# Designing a nanobody against an M67 family metallopeptidase

The target was an M67 family metallopeptidase from a Rhodospirillaceae bacterium.

Target sequence: MIQLDKFQFEQIEQAARAAYPAECCGLLVGKRTAETVTLSRIVPSVNLLADQGNDRFEIDPQIRINLERELRGSDDSIVGHYHSHPDHPAQPSETDLEQAFEPDLIWLIVSVRDDEATDVKAHMIDPATGTFVEISCQVK

Starting nanobody, numbered sequentially along the chain: QVQLQESGGGLVQAGGSLRLSCAASGSSISNAYAGWYRQAPGKQREFVAISYRDYIYYAGSVKGRFTISRDNAKNTVYLQMNSLEPEDTAVYYCNVLGPGGDYWGQGTQVTVSA

Co-folded model of the target and the binder:
């Protein structure tokens, strides 16, 4: 399961509302324990594909690489990423599956409608099937 | 200790091609971010291309002209630069970022004449 606090949850919702009708995106930083991932930071990214449609995203690789450099030697790591689905459910698309090169990462998806976030769901690749499964998302 | 040895720079006319190589020693690049940055005189160092497993990204200014690749058996990352323009003139740096550290080459000069 994934755990985040109310402030982190609100950051993601606000980013989704601000980007509407385009997709927002960013990186999730935290710690992995046995069955739980706990977030410590939300790191926004420009969506490099925002001008090509409202149904796709690409995180800026410079933001990701700079974050990897920053996190070296700490207990925190990149544990996933988030993006929004304007006017669509908080479920992975076929495009999302085609881009799931890192099966250990958590995908946090925010459904947003009319500049109002309506749903947040977490997903990851099931190693047995190679497809997304929903995982528990707990706001503390 | 990881060491990076760059080669393949030089002088080329506009429209030409060069292939840069970066051979790593001291650690495998298989699970590392490996890529290229460049710095033109008077400018900040800028991202060119990065490779990590199947994940490959290019700066917009080089997309379609430059191709990054790697040969894990030789522990080497390459940058094929086609359709070179004078604006590509810079010192090109290899970067390897992995579990063991963040390593940079000394740079190789690429000069593109009109």
């Amino acid at each position: 399961m994934i755990q985040l606090d109310k402030f982190q949850f609100e950051q993601i919702e606000q980013a989704a509302r601000a980007a509407y009708p385009a997709e927002c995106c960013g990186l999730l930083v935290g710690k992995r324990t046995a069955e739980t991932v706990t977030l410590s930071r939300i790191v926004p990214s420009v969506n490099l594909l925002a001008d090509q449609g409202n149904d796709r995203f690409e995180i800026d690789p410079q933001i990701r690489i700079n974050l990897e450099r920053e996190l070296r030697g700490s207990d925190d790591s990149i544990v996933g990423h988030y993006h929004s689905h304007p006017d669509h459910p908080a479920q992975p698309s076929e495009t999302d599956l085609e881009q799931a090169f890192e099966p250990d990462l958590i995908w946090l998806i925010v459904s947003v409608r009319d500049d109002e976030a309506t749903d947040v769901k977490a997903h990851m690749i099931d190693p047995a099937t190679g497809t997304f499964v929903e995982i528990s998302c707990q706001v503390k | 200790q990881v060491q990076l040895q760059e080669s393949g720079g030089g002088l080329v006319q506009a429209g030409g091609s060069l292939r840069l190589s970066c051979a790593a020693s001291g650690s495998s690049i298989s699970n590392a971010y490996a890529g290229w940055y460049r710095q033109a005189p008077g400018k900040q160092r800028e991202f060119v291309a990065i490779s990590y497993r199947d994940y490959i990204y290019y700066a917009g200014s080089v997309k379609g002209r430059f191709t990054i690749s790697r040969d894990n058996a030789k522990n080497t990352v390459y940058l094929q630069m086609n359709s070179l323009e004078p604006e590509d003139t810079a010192v090109y740096y290899c970067n390897v970022l992995g579990p063991g550290g963040d390593y940079w080459g000394q740079g190789t000069q690429v000069t593109v004449s009109a």

Every structure described here, and every gain or loss, was estimated by computation rather than measured.

1. The first candidate changed G to S at position 101, in CDR3, and came out ahead of the starting design in the prediction. The starting nanobody had no reliable placement on the target, whereas this one docked with the backbone of its S101 hydrogen bonded to target R72. Because the bond came from the main chain, serine may have helped indirectly, by influencing the shape of the loop. This candidate became the reference, the design on which further changes were made and judged.

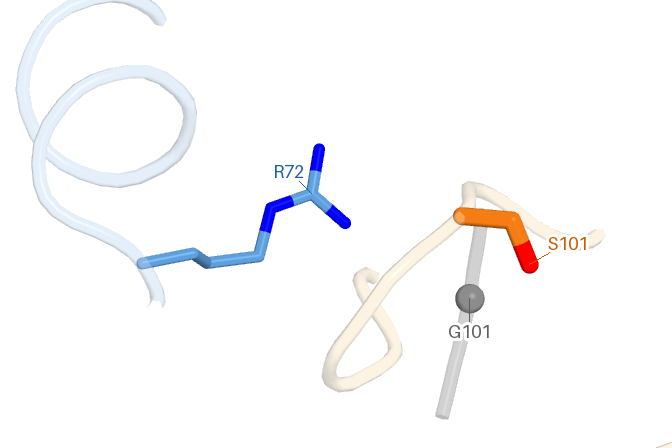
The G to S change at position 101 is shown beside target R72, with the old residue in gray, the new one in orange and the target in blue. Only one of the repeated predictions is pictured each time, with dashes for its possible hydrogen bonds; the discussion ignores those that don't recur across predictions.

2. Changing G to Y at position 98, also in CDR3, put the candidate far behind the reference. The backbone of binder G98 had formed a hydrogen bond to target R72, but with tyrosine there was no convincing docked structure. Glycine fits tight spaces and turns that other residues tolerate poorly, which may have mattered here. G98 was retained.

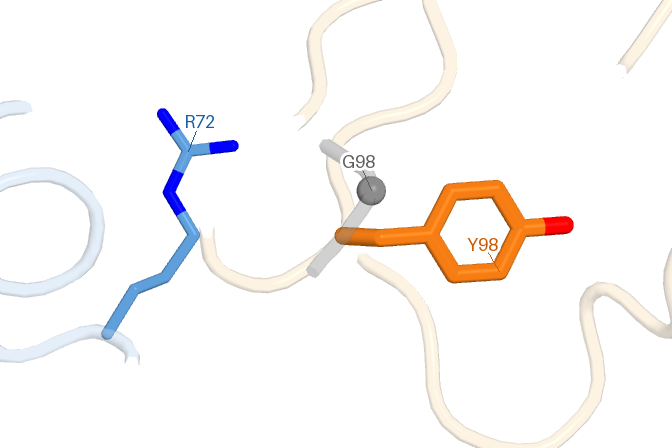
The G to Y change at position 98 is overlaid on the reference pose, with target R72.

3. A candidate with L to V at position 97 of CDR3 ranked far lower and was dropped. Binder L97 had rested against target R69, and the valine version could not be placed with confidence. Although both residues are hydrophobic, valine is shorter and branches nearer the backbone, so it may have failed to reach the aliphatic part of the arginine.

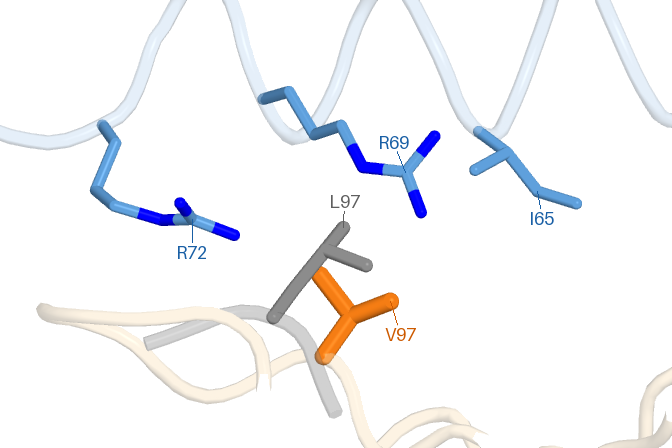
The L to V change at position 97 is shown with target I65, R69 and R72.

4. With G to A at position 98, the candidate came out far behind in the prediction. The reference's backbone bond from G98 to target R72 gave way to an uncertain placement of the whole nanobody. Even a methyl group was poorly tolerated, suggesting a need for very little bulk or for glycine's backbone freedom. The reference stood.

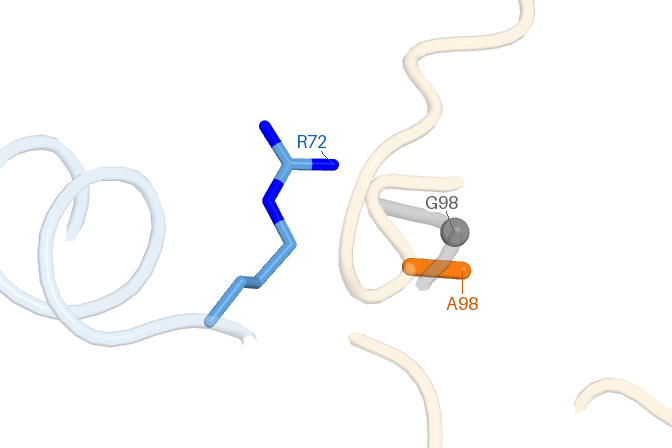
The G to A change at position 98 is overlaid on the reference pose beside target R72.

5. The change of Y to P at position 57, in CDR2, ranked far higher. Binder Y57 had hydrogen bonded to target E58 and lain against E58 and P61, whereas proline kept only the contact with P61. Elsewhere, binder framework residue F47 gained packing against target Q62, and binder N95 gained a hydrogen bond to target R69. The compact ring may have let the nanobody settle better along the target helix, outweighing the local loss. The new reference carried P57 and S101.

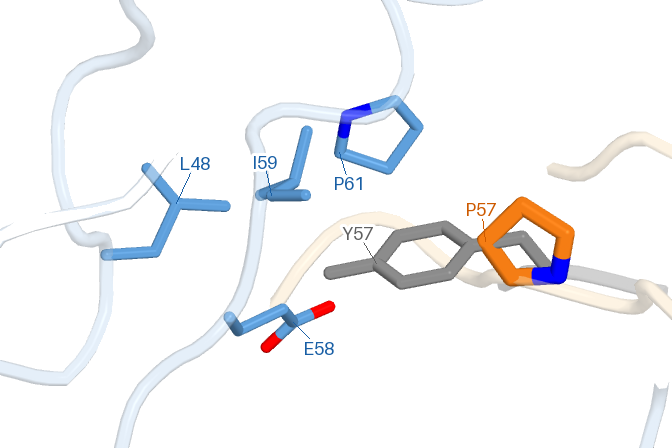
The Y to P change at position 57 is shown with target L48, E58, I59 and P61.

6. The next candidate combined Y to R at position 33, Y to Q at position 55 and P to M at position 57, and it fell far behind. In the reference, Y33 of CDR1 hydrogen bonded to target R64 and E68 and packed against E68. In CDR2, Y55 lay against target R64 and E102, and P57 against target P61. The candidate had no dependable docking arrangement. Losing the aromatic rings was a plausible cause, but no single change could be blamed, and none was kept.

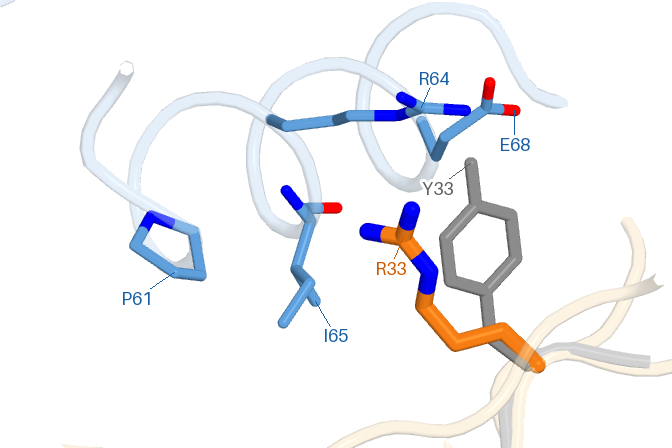
The Y to R change at position 33 is overlaid on the reference pose, with target P61, R64, I65 and E68.

7. Changing S to M at position 101 gave a candidate that ranked lower. The backbone of binder S101 had bonded to target R72, which methionine only grazed. Binder G98 also lost its bond to R72, and binder F47 lost contact with target I65. A long, nonpolar side chain seemed to disturb the seating of the loop, so serine stayed.

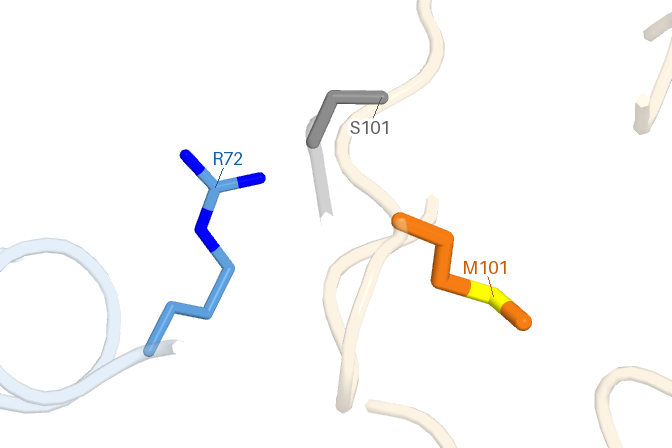
The S to M change at position 101 is shown near target R72.

8. A candidate with D to E at position 102, in CDR3, came out behind in the prediction. Binder D102 had formed salt bridges with target R69 and R72. Glutamate still packed and paired with R69 but no longer bridged to R72. The hydrogen bonds from binder N95 to target R69 and from binder G98 to target R72 also disappeared, although binder L97 gained contact with R72. Since the charge was unchanged, the extra methylene group probably spoiled the geometry. Aspartate was retained.

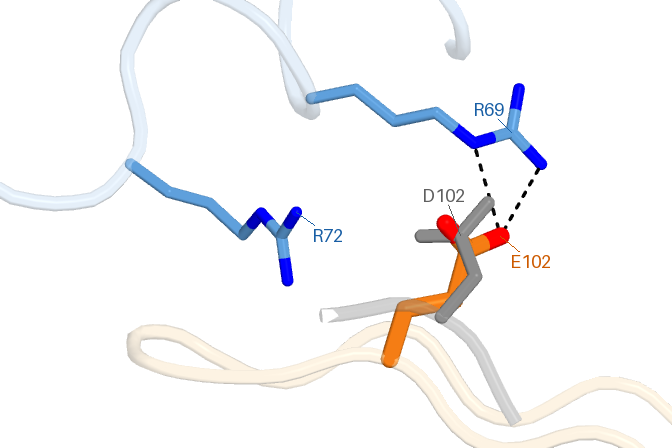
The D to E change at binder position 102 is shown with target R69 and R72.

9. The change of G to Y at position 98 was tried again, now with P57 present, and ranked far lower than the reference. This time a docked structure was obtained, but tyrosine scarcely reached target R72, to which the glycine backbone had bonded. Binder S101 lost its own bond to R72, and binder D102 stopped packing against target R69. The disruption thus appeared to spread along CDR3, and the change was discarded.

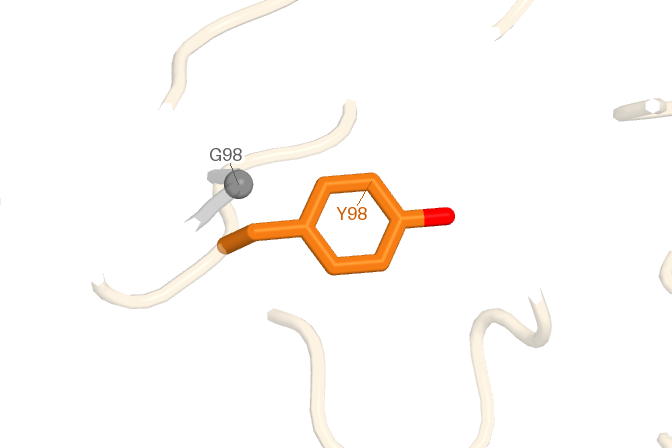
The G to Y change at position 98 is shown with no target residue near enough to be drawn.

10. With G to F at position 98, the candidate finished far behind. Phenylalanine replaced glycine's backbone bond to target R72 with only a glancing contact, and binder S101 and D102 suffered the same losses as with tyrosine. A new main-chain hydrogen bond between binder P99 and target G73 did not compensate. The similarity suggested that tyrosine's hydroxyl had not been the problem. G98 again remained.

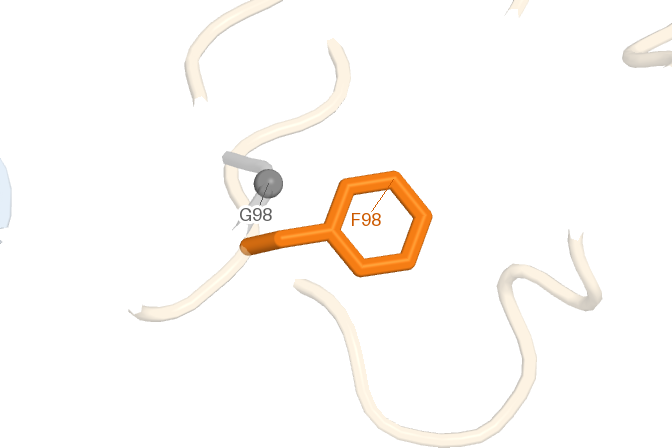
The G to F change at position 98 is shown without target residues, none being close enough.

11. Three changes together, Y to W at position 55, P to A at position 57 and G to P at position 98, ranked lower. Binder W55 kept tyrosine's contacts with target R64 and E102 and added P61. Binder A57 still touched target P61, and binder P98 preserved the backbone bond to target R72. Binder L97 gained packing and a backbone bond with R72, but binder S101 and D102 lost their links to that arginine, and D102 no longer packed against target R69. This rearrangement of CDR3 may have outweighed the gains, though the effects of the changes could not be separated. All were dropped.

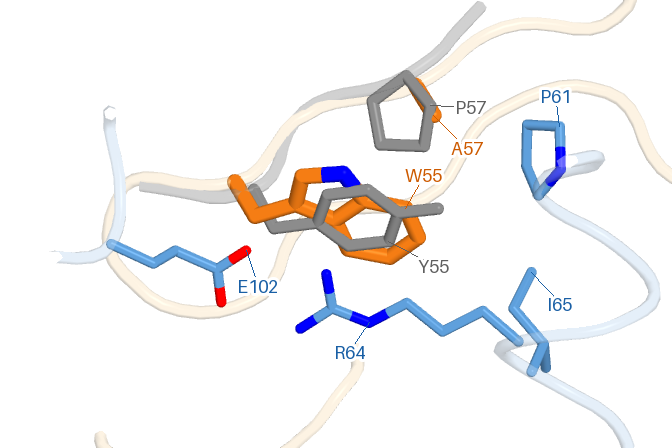
The Y to W change at position 55 and P to A at position 57 are shown with target P61, R64, I65 and E102.

12. A candidate carrying Y to I at position 33, P to D at position 57 and S to G at position 101 came out far behind. In the reference, these positions had engaged target R64 and E68, P61, and R72, respectively. The candidate could not be docked reliably. It altered all three CDRs and reversed the first accepted change, so the loss had several possible sources. The reference was kept.

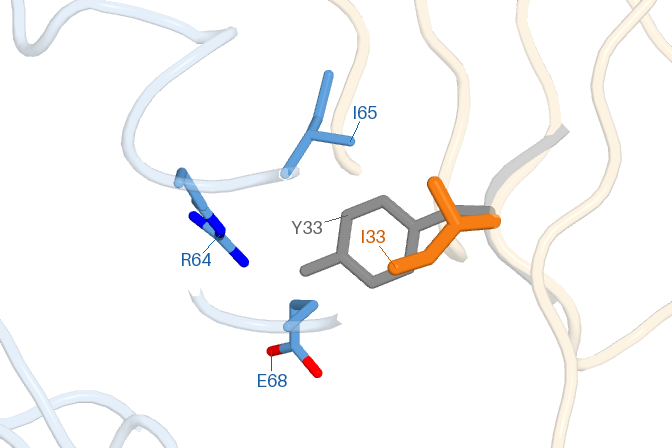
The Y to I change at position 33 is overlaid on the reference pose, with target R64, I65 and E68.

13. Changing P to Y at position 99, in CDR3, ranked far lower. Binder P99 had only brushed target R72, whereas tyrosine packed against target G73, and binder L97 gained contact with R72. However, binder G98 lost its backbone bond to R72, and binder D102 lost its packing against target R69. Proline, which was retained, may have served mainly to shape the loop for its neighbors.

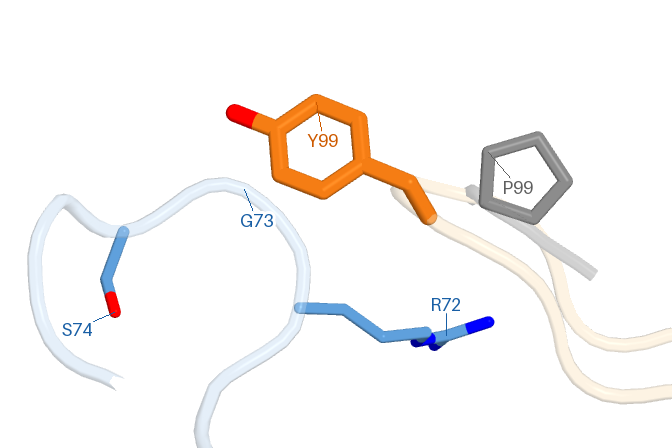
The P to Y change at position 99 is shown with target R72, G73 and S74.

14. The combination of I to M at position 50, D to T at position 54 and S to D at position 101 came out ahead in the prediction. In CDR2, M50 lay against target I65 as isoleucine had. Binder T54 kept aspartate's contact with target F101 and added a hydrogen bond to that residue's backbone. Binder D101 preserved the backbone bond to target R72 while bringing a negative charge near it. Either the new bond or the charge could have helped, but no change was tested alone. All three entered the reference.

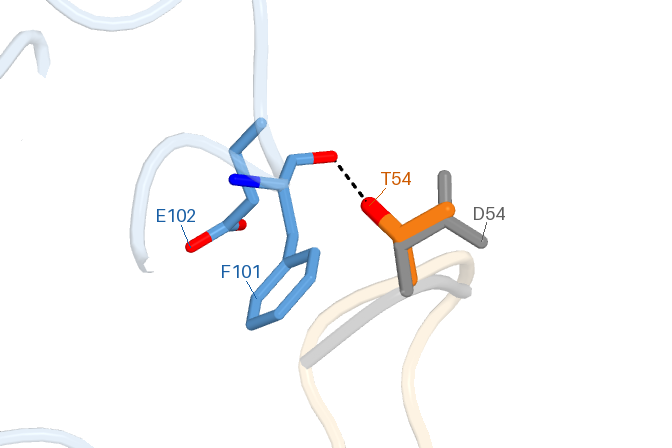
The D to T change at position 54 is shown with target F101 and E102.

15. A candidate with Y to S at position 33 ranked far lower than this reference. Binder Y33, by now packed against target I65 and E68, gave way to a serine that made no consistent contact with the target. Serine offered a hydroxyl but presumably lacked the reach and surface of the ring. Tyrosine was kept.

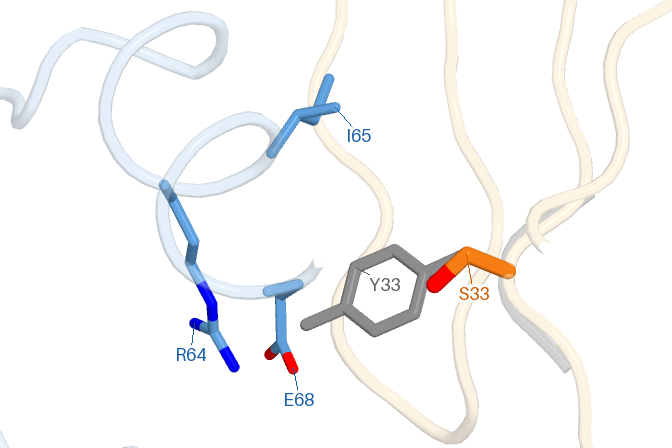
The Y to S change at position 33 is shown with target R64, I65 and E68.

The best design overall was candidate 14, which ranked far higher than the start and had a confidently predicted interface. It carried I to M at position 50, D to T at position 54, Y to P at position 57 and G to D at position 101, the last by way of serine.

Final sequence: QVQLQESGGGLVQAGGSLRLSCAASGSSISNAYAGWYRQAPGKQREFVAMSYRTYIPYAGSVKGRFTISRDNAKNTVYLQMNSLEPEDTAVYYCNVLGPGDDYWGQGTQVTVSA

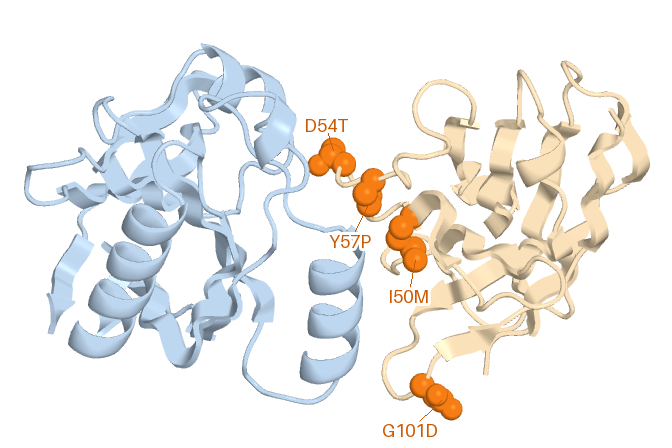
The final complex is shown with the target in pale blue, the binder in pale orange and the side chains that differ from the start as orange spheres.

The predictions favored a binder that covered the target's helical surface from P61 to R69 and held the loop residue R72. Target R69 and R72 called for polar partners and negative charge. Binder D102 formed salt bridges with these arginines, binder Y37 and N95 hydrogen bonded to R69, and the backbones of binder G98 and D101 bonded to R72. The preferred CDR3 had leucine at 97 against target E68 and R69, glycine at 98, proline at 99 and a small polar or acidic residue at 101.

Along the rest of the site, the predictions favored aromatic and nonpolar packing. Binder Y33, F47 and M50 gathered around target I65, a compact binder P57 met target P61, and binder Y55 lay against target R64 and E102. At the target's loops, binder T54 bonded to the backbone of F101 and binder K63 paired with E58, although Y37, F47, K63 and N95 were never varied. The predictions argued against replacing G98, shortening L97, lengthening D102, placing large side chains at 99 or 101, or removing the ring at 33.